The starting design is an 83-residue minibinder that lies against its target, an HK97 gp10 family phage protein, with two strands and a long helix.

Target sequence: MAEAKIEGLSALVQKFNALKYTGPQIRSVVKKNGAELQQQTQKNMLEEYKGHYEGKKFVKPTGATRRSAAVEIKDNGMTAVVAPNTSYFPYLEYGTRFMEARPTLGPAFKRVSPIFIEDIKRIINES

Starting sequence: RLPPVLSVGPDGFFLMRLAAPEPPPAFPRRRRRRDDDDDDDDDDDEEEERRFRREFERRQRRYQQKLQEDMQELFEDLLEAAR

The two are predicted to dock like this:
């Protein structure tokens, strides 16, 4: 699906460019909220991923998806990425016709997004 | 092309997009044996796999659309604050 474009985004980008001396503040907010996204996602995974049976053997969660949810900081501090990379993560997150969804990253993102936006608004108001 | 980011930058404010790795093989496993004229069995297995894929993609689209709608409201709030 194509990325949604929000009206007025160009004006916002121009305002951030005009506030170039706020770069360290923006990088701090990105790092803080990226870390929070990672922590909340991993907490959700501990709560939601409980293991399953393969035949008679109970198979515990390996932790692989949780460990792959580590935040990566990119674009010179302007981007934080949390993207679990195991092949089965999308099935866990979205569910299938055979398996109930166990959302972890989406709920974490919904929790962190308003905080991230408020932090950015604070930078705008203080500059 | 990769997915979900929390970012501010010249490319704008990104919606988080979940990674879209290649899905594993479909779950349907009950292939029933038939003698001849068993195209019904082959059609059933292929239809189940297509149905699984369609439903999964629909779940993915709905999920991503909801996240996108939520983020749009937050971005509109940010745009108002920036005036």
């Amino acid at each position: 699906m194509a990325e949604a474009k929000i009206e007025g985004l160009s004006a916002l980008v121009q305002k951030f460019n005009a506030l170039k001396y706020t770069g360290p503040q923006i990088r701090s907010v990105v790092k803080k909220n990226g870390a929070e996204l990672q922590q909340q996602t991993q907490k959700n995974m501990l709560e939601e991923y409980k293991g399953h049976y393969e035949g008679k053997k109970f198979v515990k969660p390996t932790g692989a998806t949780r460990r792959s949810a580590a935040v990566e900081i990119k674009d010179n501090g302007m981007t934080a990425v949390v993207a679990p990379n195991t092949s089965y993560f999308p099935y866990l997150e979205y569910g299938t016709r055979f398996m109930e969804a166990r959302p972890t990253l989406g709920p974490a993102f919904k929790r962190v997004s308003p905080i991230f936006i408020e932090d950015i608004k604070r930078i705008i108001n203080e500059s | 092309r990769l997915p979900p980011v929390l970012s501010v930058g010249p490319d704008g404010f990104f919606l988080m997009r979940l990674a879209a790795p290649e899905p594993p093989p479909a779950f349907p496993r009950r292939r029933r044996r038939r003698d001849d004229d068993d195209d019904d069995d082959d059609d059933d297995d292929e239809e189940e796999e297509r149905r699984f894929r369609r439903e999964f993609e629909r779940r993915q689209r709905r999920y991503q659309q909801k996240l996108q709608e939520d983020m749009q409201e937050l971005f509109e709030d940010l745009l108002e604050a920036a005036r």

The binder's first strand pairs with a target strand, L6 and V8 making backbone hydrogen bonds to target A80 and M78. Its second strand sets F13, M16 and L18 against hydrophobic side chains on the target's helices. The binder's helix covers the target's P90 to F98 segment with F52, F56, R59 and Y63, then runs past target F109 and I117, with salt bridges to target K110 and K121. All structures and changes in binding described here are computational predictions rather than observations.

The first variant, L6E with F14Y and F27I, ranks far worse than the start and cannot be placed reliably on the target. Binder L6 had rested against target N33 and F116, so a charge in this partly hydrophobic site is a plausible cause, although the other substitutions may contribute.

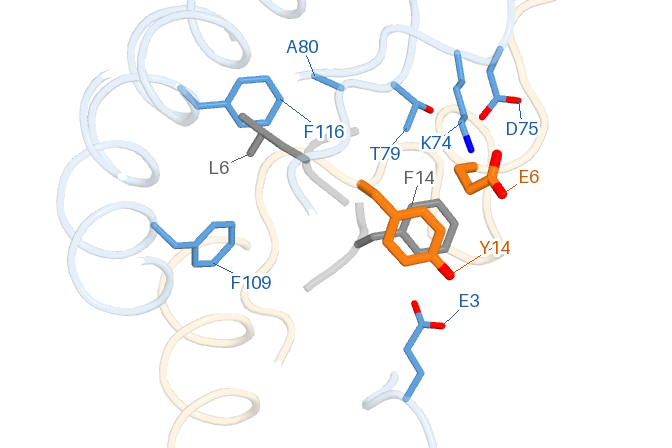
F14Y and L6E are overlaid on the starting pose near target A80, F109 and F116, with old side chains gray, new ones orange and target residues blue. These views use one predicted model apiece and draw its polar contacts as dashes; the discussion ignores those that don't recur across predictions.

L18R with P24Y ranks about the same as the start, which remains the current lead. Arginine gives up the leucine's contact with target L105, while tyrosine takes over the proline's place against target Y91.

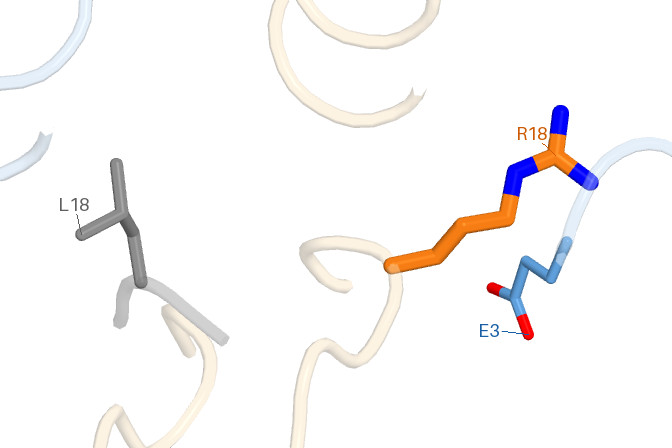
L18R is shown near target E3, with the old binder superposed on the new pose.

The combination of L18F, P23S and F52R is predicted to bind worse. The pose shifts, binder position 18 leaves target L105, and arginine keeps none of the packing that F52 had with target Y91 and T96 to F98. Repulsion from target R97 may play a part.

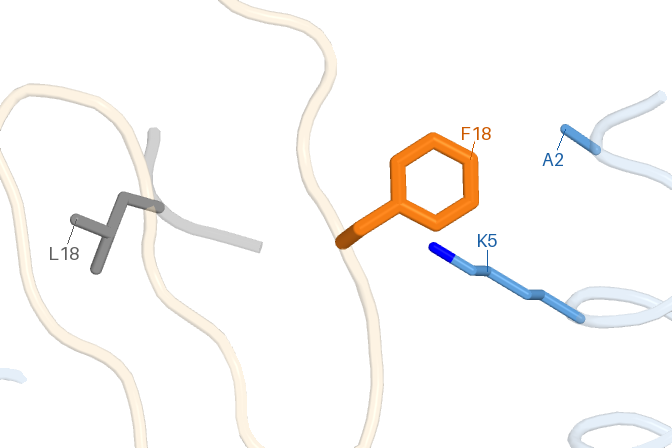
L18F is shown near target A2 and K5, with the old binder superposed on the new pose.

With E22W and R59G, the modelled interaction gets weaker, and the binder's placement becomes uncertain. Binder E22 had no persistent partner, whereas R59 lay along target G95 and T96 and hydrogen-bonded to the latter's backbone. Glycine has no side chain to do this, which may explain the decline.

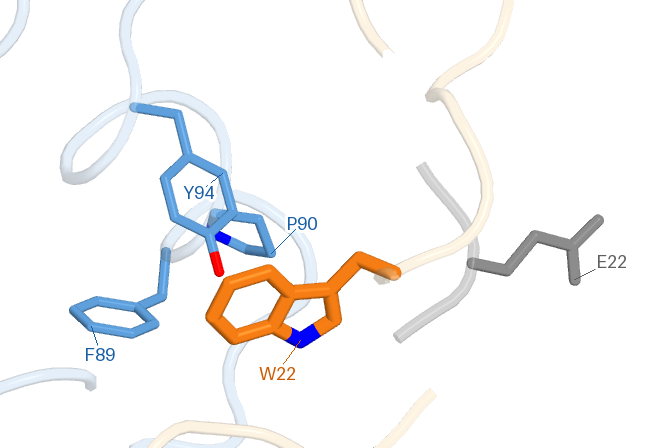
E22W is overlaid on the earlier pose beside target F89, P90 and Y94.

G9Y with R17Y leaves predicted binding essentially unchanged. The new rings only graze the target, Y9 at D75 and M78 and Y17 at A4, and presumably bury too little surface to matter.

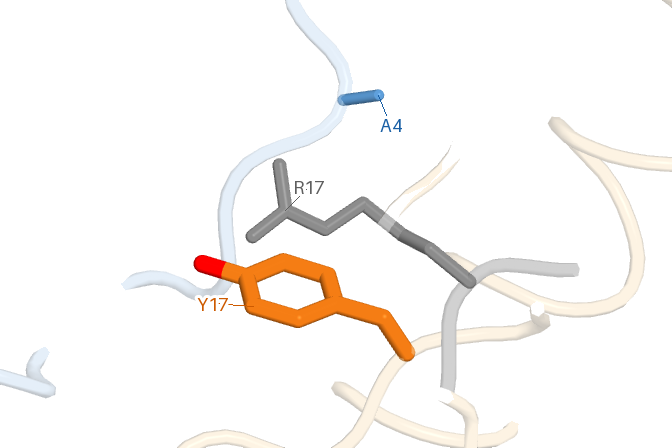
R17Y is shown near target A4, with the old binder superposed on the new pose.

Pairing L18M with Y63E also ranks level with the start. Methionine does not hold target L105 here, and glutamate stays against target Y94 but loses the tyrosine's hydrogen bonds to target E93 and G106. New contacts from binder R59 and L67 may compensate.

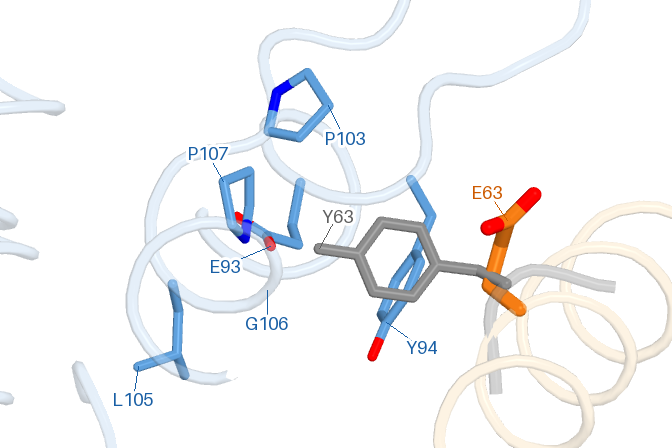
Y63E is shown with target E93, Y94, L105 and G106.

P4A with L18M is predicted to bind better and becomes the current lead. Both new residues touch target L105, and A4 adds a backbone hydrogen bond with target V82. Proline lacks an amide hydrogen and restricts the backbone, so its removal plausibly extends the strand pairing, though P4A is not tested alone.

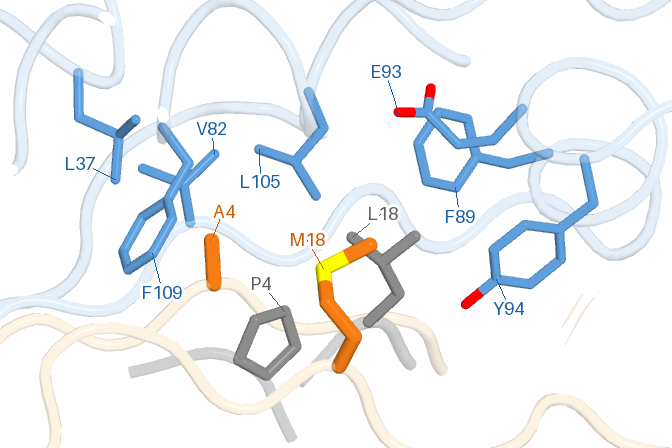
P4A and L18M are shown with target V82, L105 and F109.

Against this lead, F14V with F52L is a poorer predicted binder. Valine reaches target I120, where the phenylalanine had no lasting contact, and leucine keeps target F98 while exchanging T96 for R97. Elsewhere, binder V8 parts from target F16. These changes do not single out a cause.

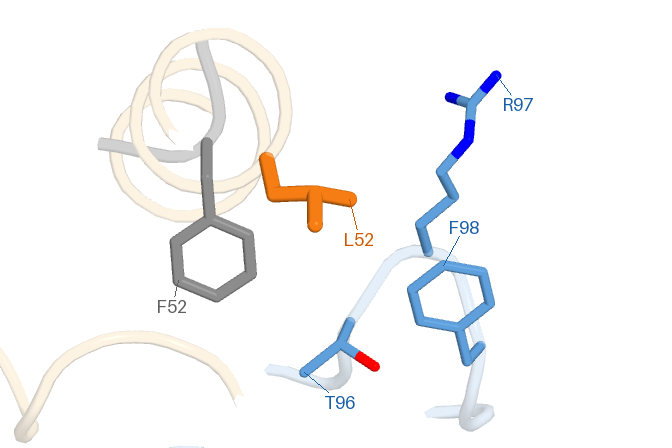
F52L is shown beside target T96, R97 and F98.

V8F, F56H and L67Q together rank far worse, and no dependable pose emerges. All three sites had made hydrophobic contacts: V8 with target F16 and I26, F56 with target P90, Y91 and Y94, and L67 with target F109. Crowding at the first and added polarity at the others are plausible costs.

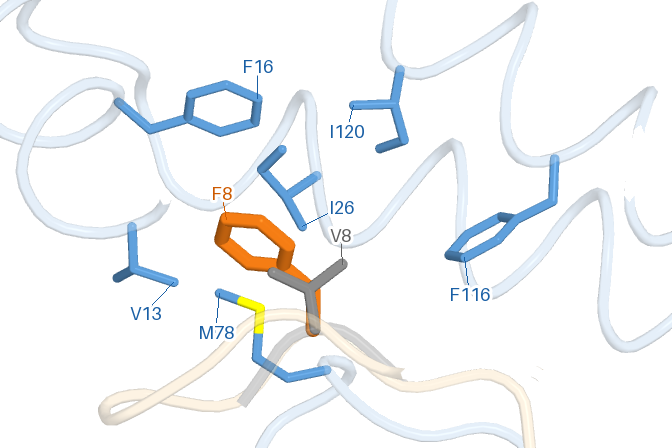
V8F is shown among target F16, I26, M78 and F116.

F14V with F75Y is predicted to stabilize the complex, and both substitutions are carried forward. The previously unengaged position 14 now meets target F16 and I120, while tyrosine keeps target L9 and releases I6. A compact valine appears to suit this hydrophobic patch, but it also occurred in a poorer variant, so it does not guarantee a gain.

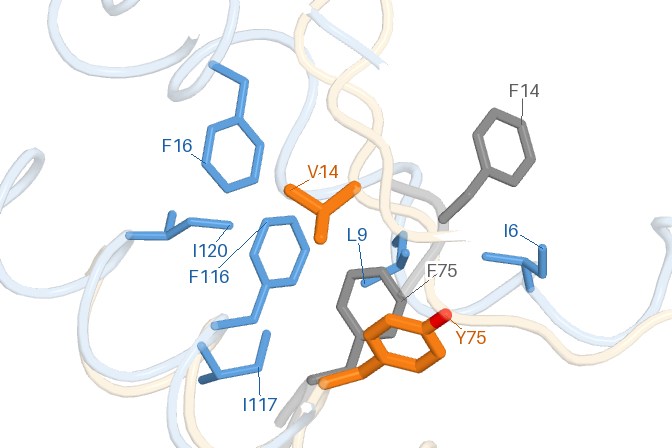
F14V and F75Y are shown near target I6, L9, F16 and I120, with the old binder superposed on the new pose.

The modelled interaction gets much weaker with L2K, P28I and L74I. In the current lead, binder L2 nestles against target F89, E93 and Y94. Lysine instead lies by target V81, close to the like charge of target K74, which probably makes a poor exchange. Isoleucine 74 keeps the leucine's partners, and position 28 stays out of the interface.

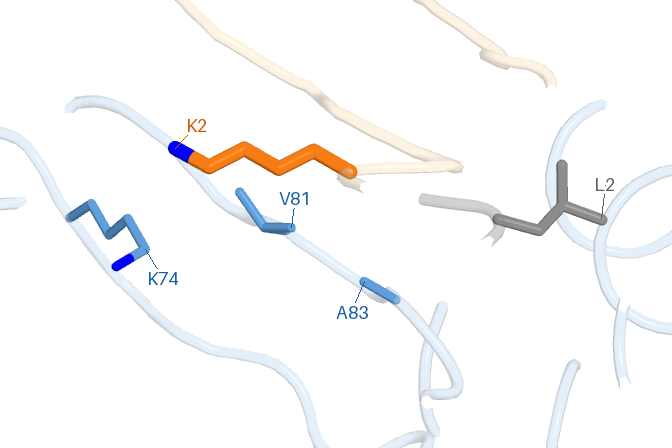
L2K is shown near target K74, V81 and A83, with the old binder superposed on the new pose.

A variant carrying M16W, A20M and F56W is predicted to bind far worse. Binder W16 adds target F109 and M20 reaches target M1, but W56 retains only target Y94, losing P90 and Y91. The larger ring may fit that surface poorly, and added contacts elsewhere do not rescue the variant.

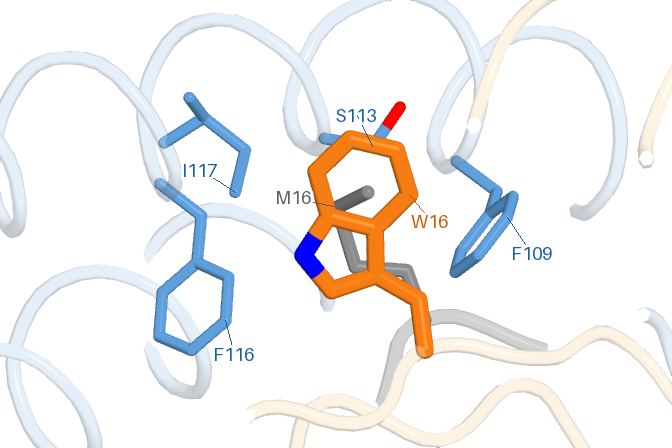
M16W is shown against target F109, S113, F116 and I117.

P24N with Q64L is predicted to destabilize the complex. Leucine cannot make the glutamine's hydrogen bond to target Y94. Asparagine still touches target Y91, but neighbouring binder P25 loses its contact with target S87 and its hydrogen bond to Y91, perhaps because the loop is less rigid.

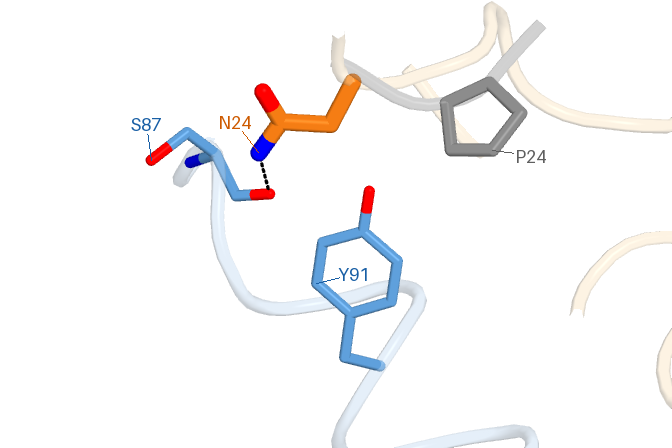
P24N is shown with target S87 and Y91.

P3Y, A19V and F52Q give a better predicted binder, which becomes the current lead. Tyrosine settles onto target V81 and A83, which proline only brushed, and V19 makes no lasting contact. Glutamine keeps target R97 and F98 while giving up Y91 and T96. An aromatic ring at position 52 therefore seems dispensable here, although the gain cannot be assigned to one substitution.

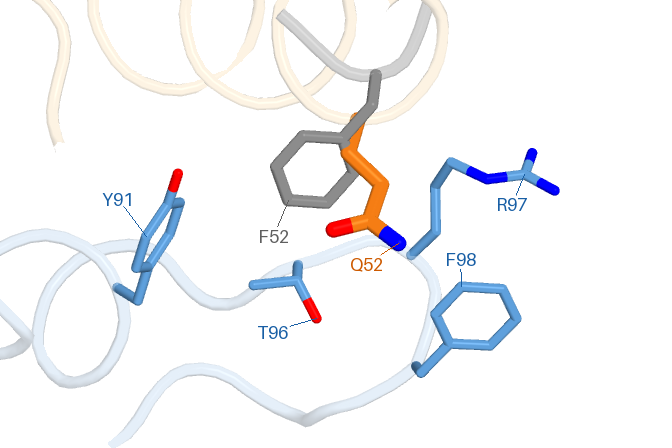
F52Q is shown with target Y91, T96, R97 and F98.

P23A with D35H ranks better again and is carried forward. Neither loop position engages the target before or after, so direct contacts do not explain the gain. The effect may be indirect: binder Y63 regains its hydrogen bond to target E93, and binder Q60 replaces Q64 in bonding to target Y94.

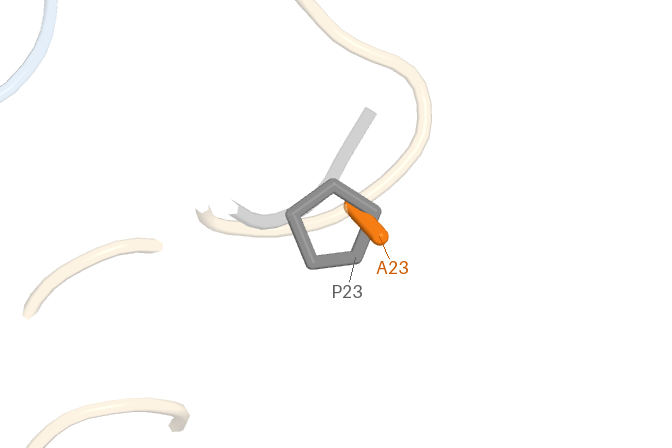
P23A is shown with no target residue near enough to draw.

Adding E55F and L74I makes the modelled interaction weaker. Phenylalanine adds target T96 to the existing contact with R97, but binder R59 loses its hydrogen bond to that threonine's backbone. Isoleucine keeps target P114 and loses S113. Either loss could contribute.

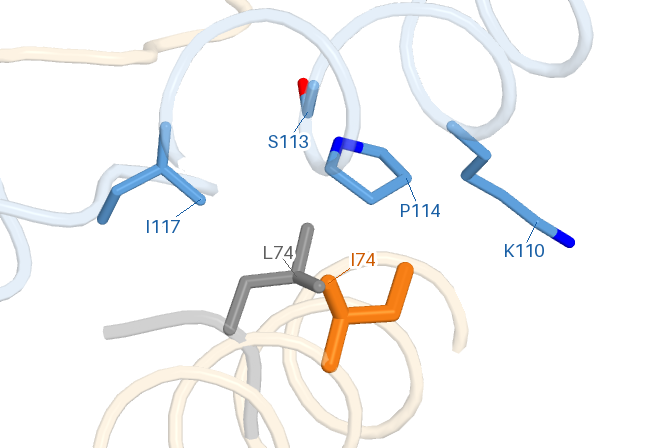
L74I is shown beside target K110, S113, P114 and I117.

L2Y with L6M ranks worse. Tyrosine keeps most of the leucine's partners except target E93, while adjacent binder R1 detaches from target A83 and N85. Methionine preserves the backbone bond to target A80 but trades N33 and L37 for V112 and S113, suggesting that the longer side chain fills the site differently.

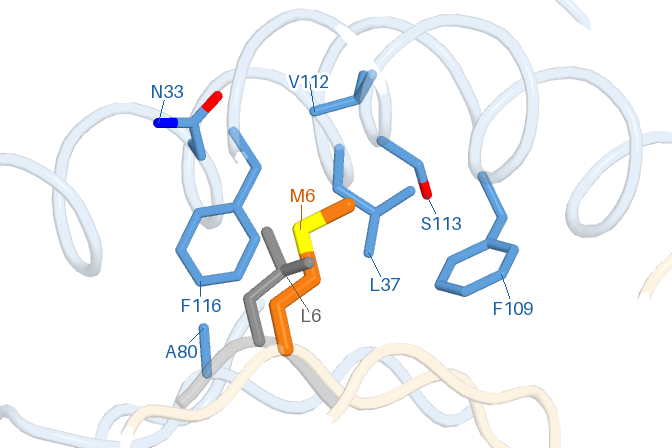
L6M is shown among target N33, L37, F109, V112 and F116.

F56K with A82F is predicted to destabilize the complex greatly. Phenylalanine 82 makes fuller contact than alanine did, meeting target L12, K15 and I124. Lysine, however, abandons target P90, Y91 and Y94 and merely skims G95. Losing that ring-to-ring packing is the likelier cause, consistent with the other variants at position 56.

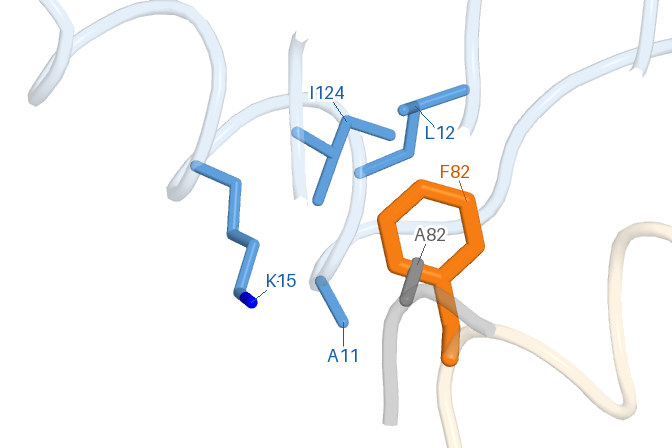
A82F is shown with target A11, L12, K15 and I124.

The best design overall is thus the lead formed by adding P23A and D35H to the retained P3Y, P4A, F14V, L18M, A19V, F52Q and F75Y. It ranks far better than the start, and its interface is predicted with confidence.

Final sequence: RLYAVLSVGPDGFVLMRMVAPEAPPAFPRRRRRRHDDDDDDDDDDEEEERRQRREFERRQRRYQQKLQEDMQELYEDLLEAAR

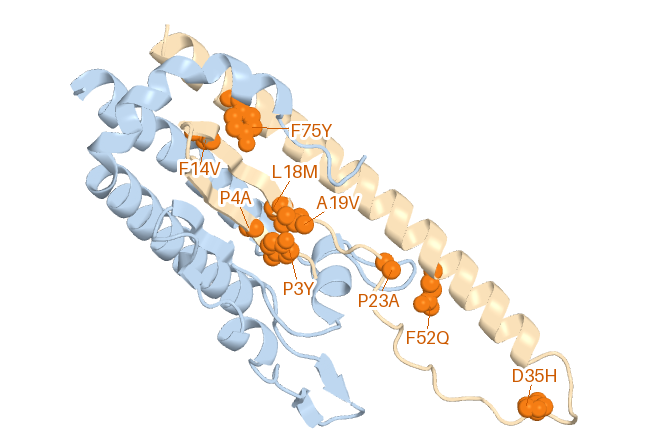
The final complex is shown with the target pale blue, the binder pale orange and side chains that differ from the start as orange spheres.

Against this target, the predictions favor a binder strand that pairs with target M78, A80 and V82, with alanine rather than proline at binder position 4, leucine at 6 and valine at 8. They favor moderately sized hydrophobic side chains nearby: L2 against target F89 and Y94, V14 against target F16 and I120, and M16 and M18 around target F109. On the binder's helix, the clearest preference is for F56 against target P90, Y91 and Y94, since every variant replacing it ranks far worse. It is supported by hydrogen bonds from R59, packing from L67, L74 and L78, and salt bridges from D70 and D77.

Because substitutions always come in groups, the features to avoid remain inferences. The predictions disfavor charge at binder positions 2, 6 and 56, glycine at 59, isoleucine at 74, and bulkier rings at 8, 16 and 56, even when a variant picks up new contacts.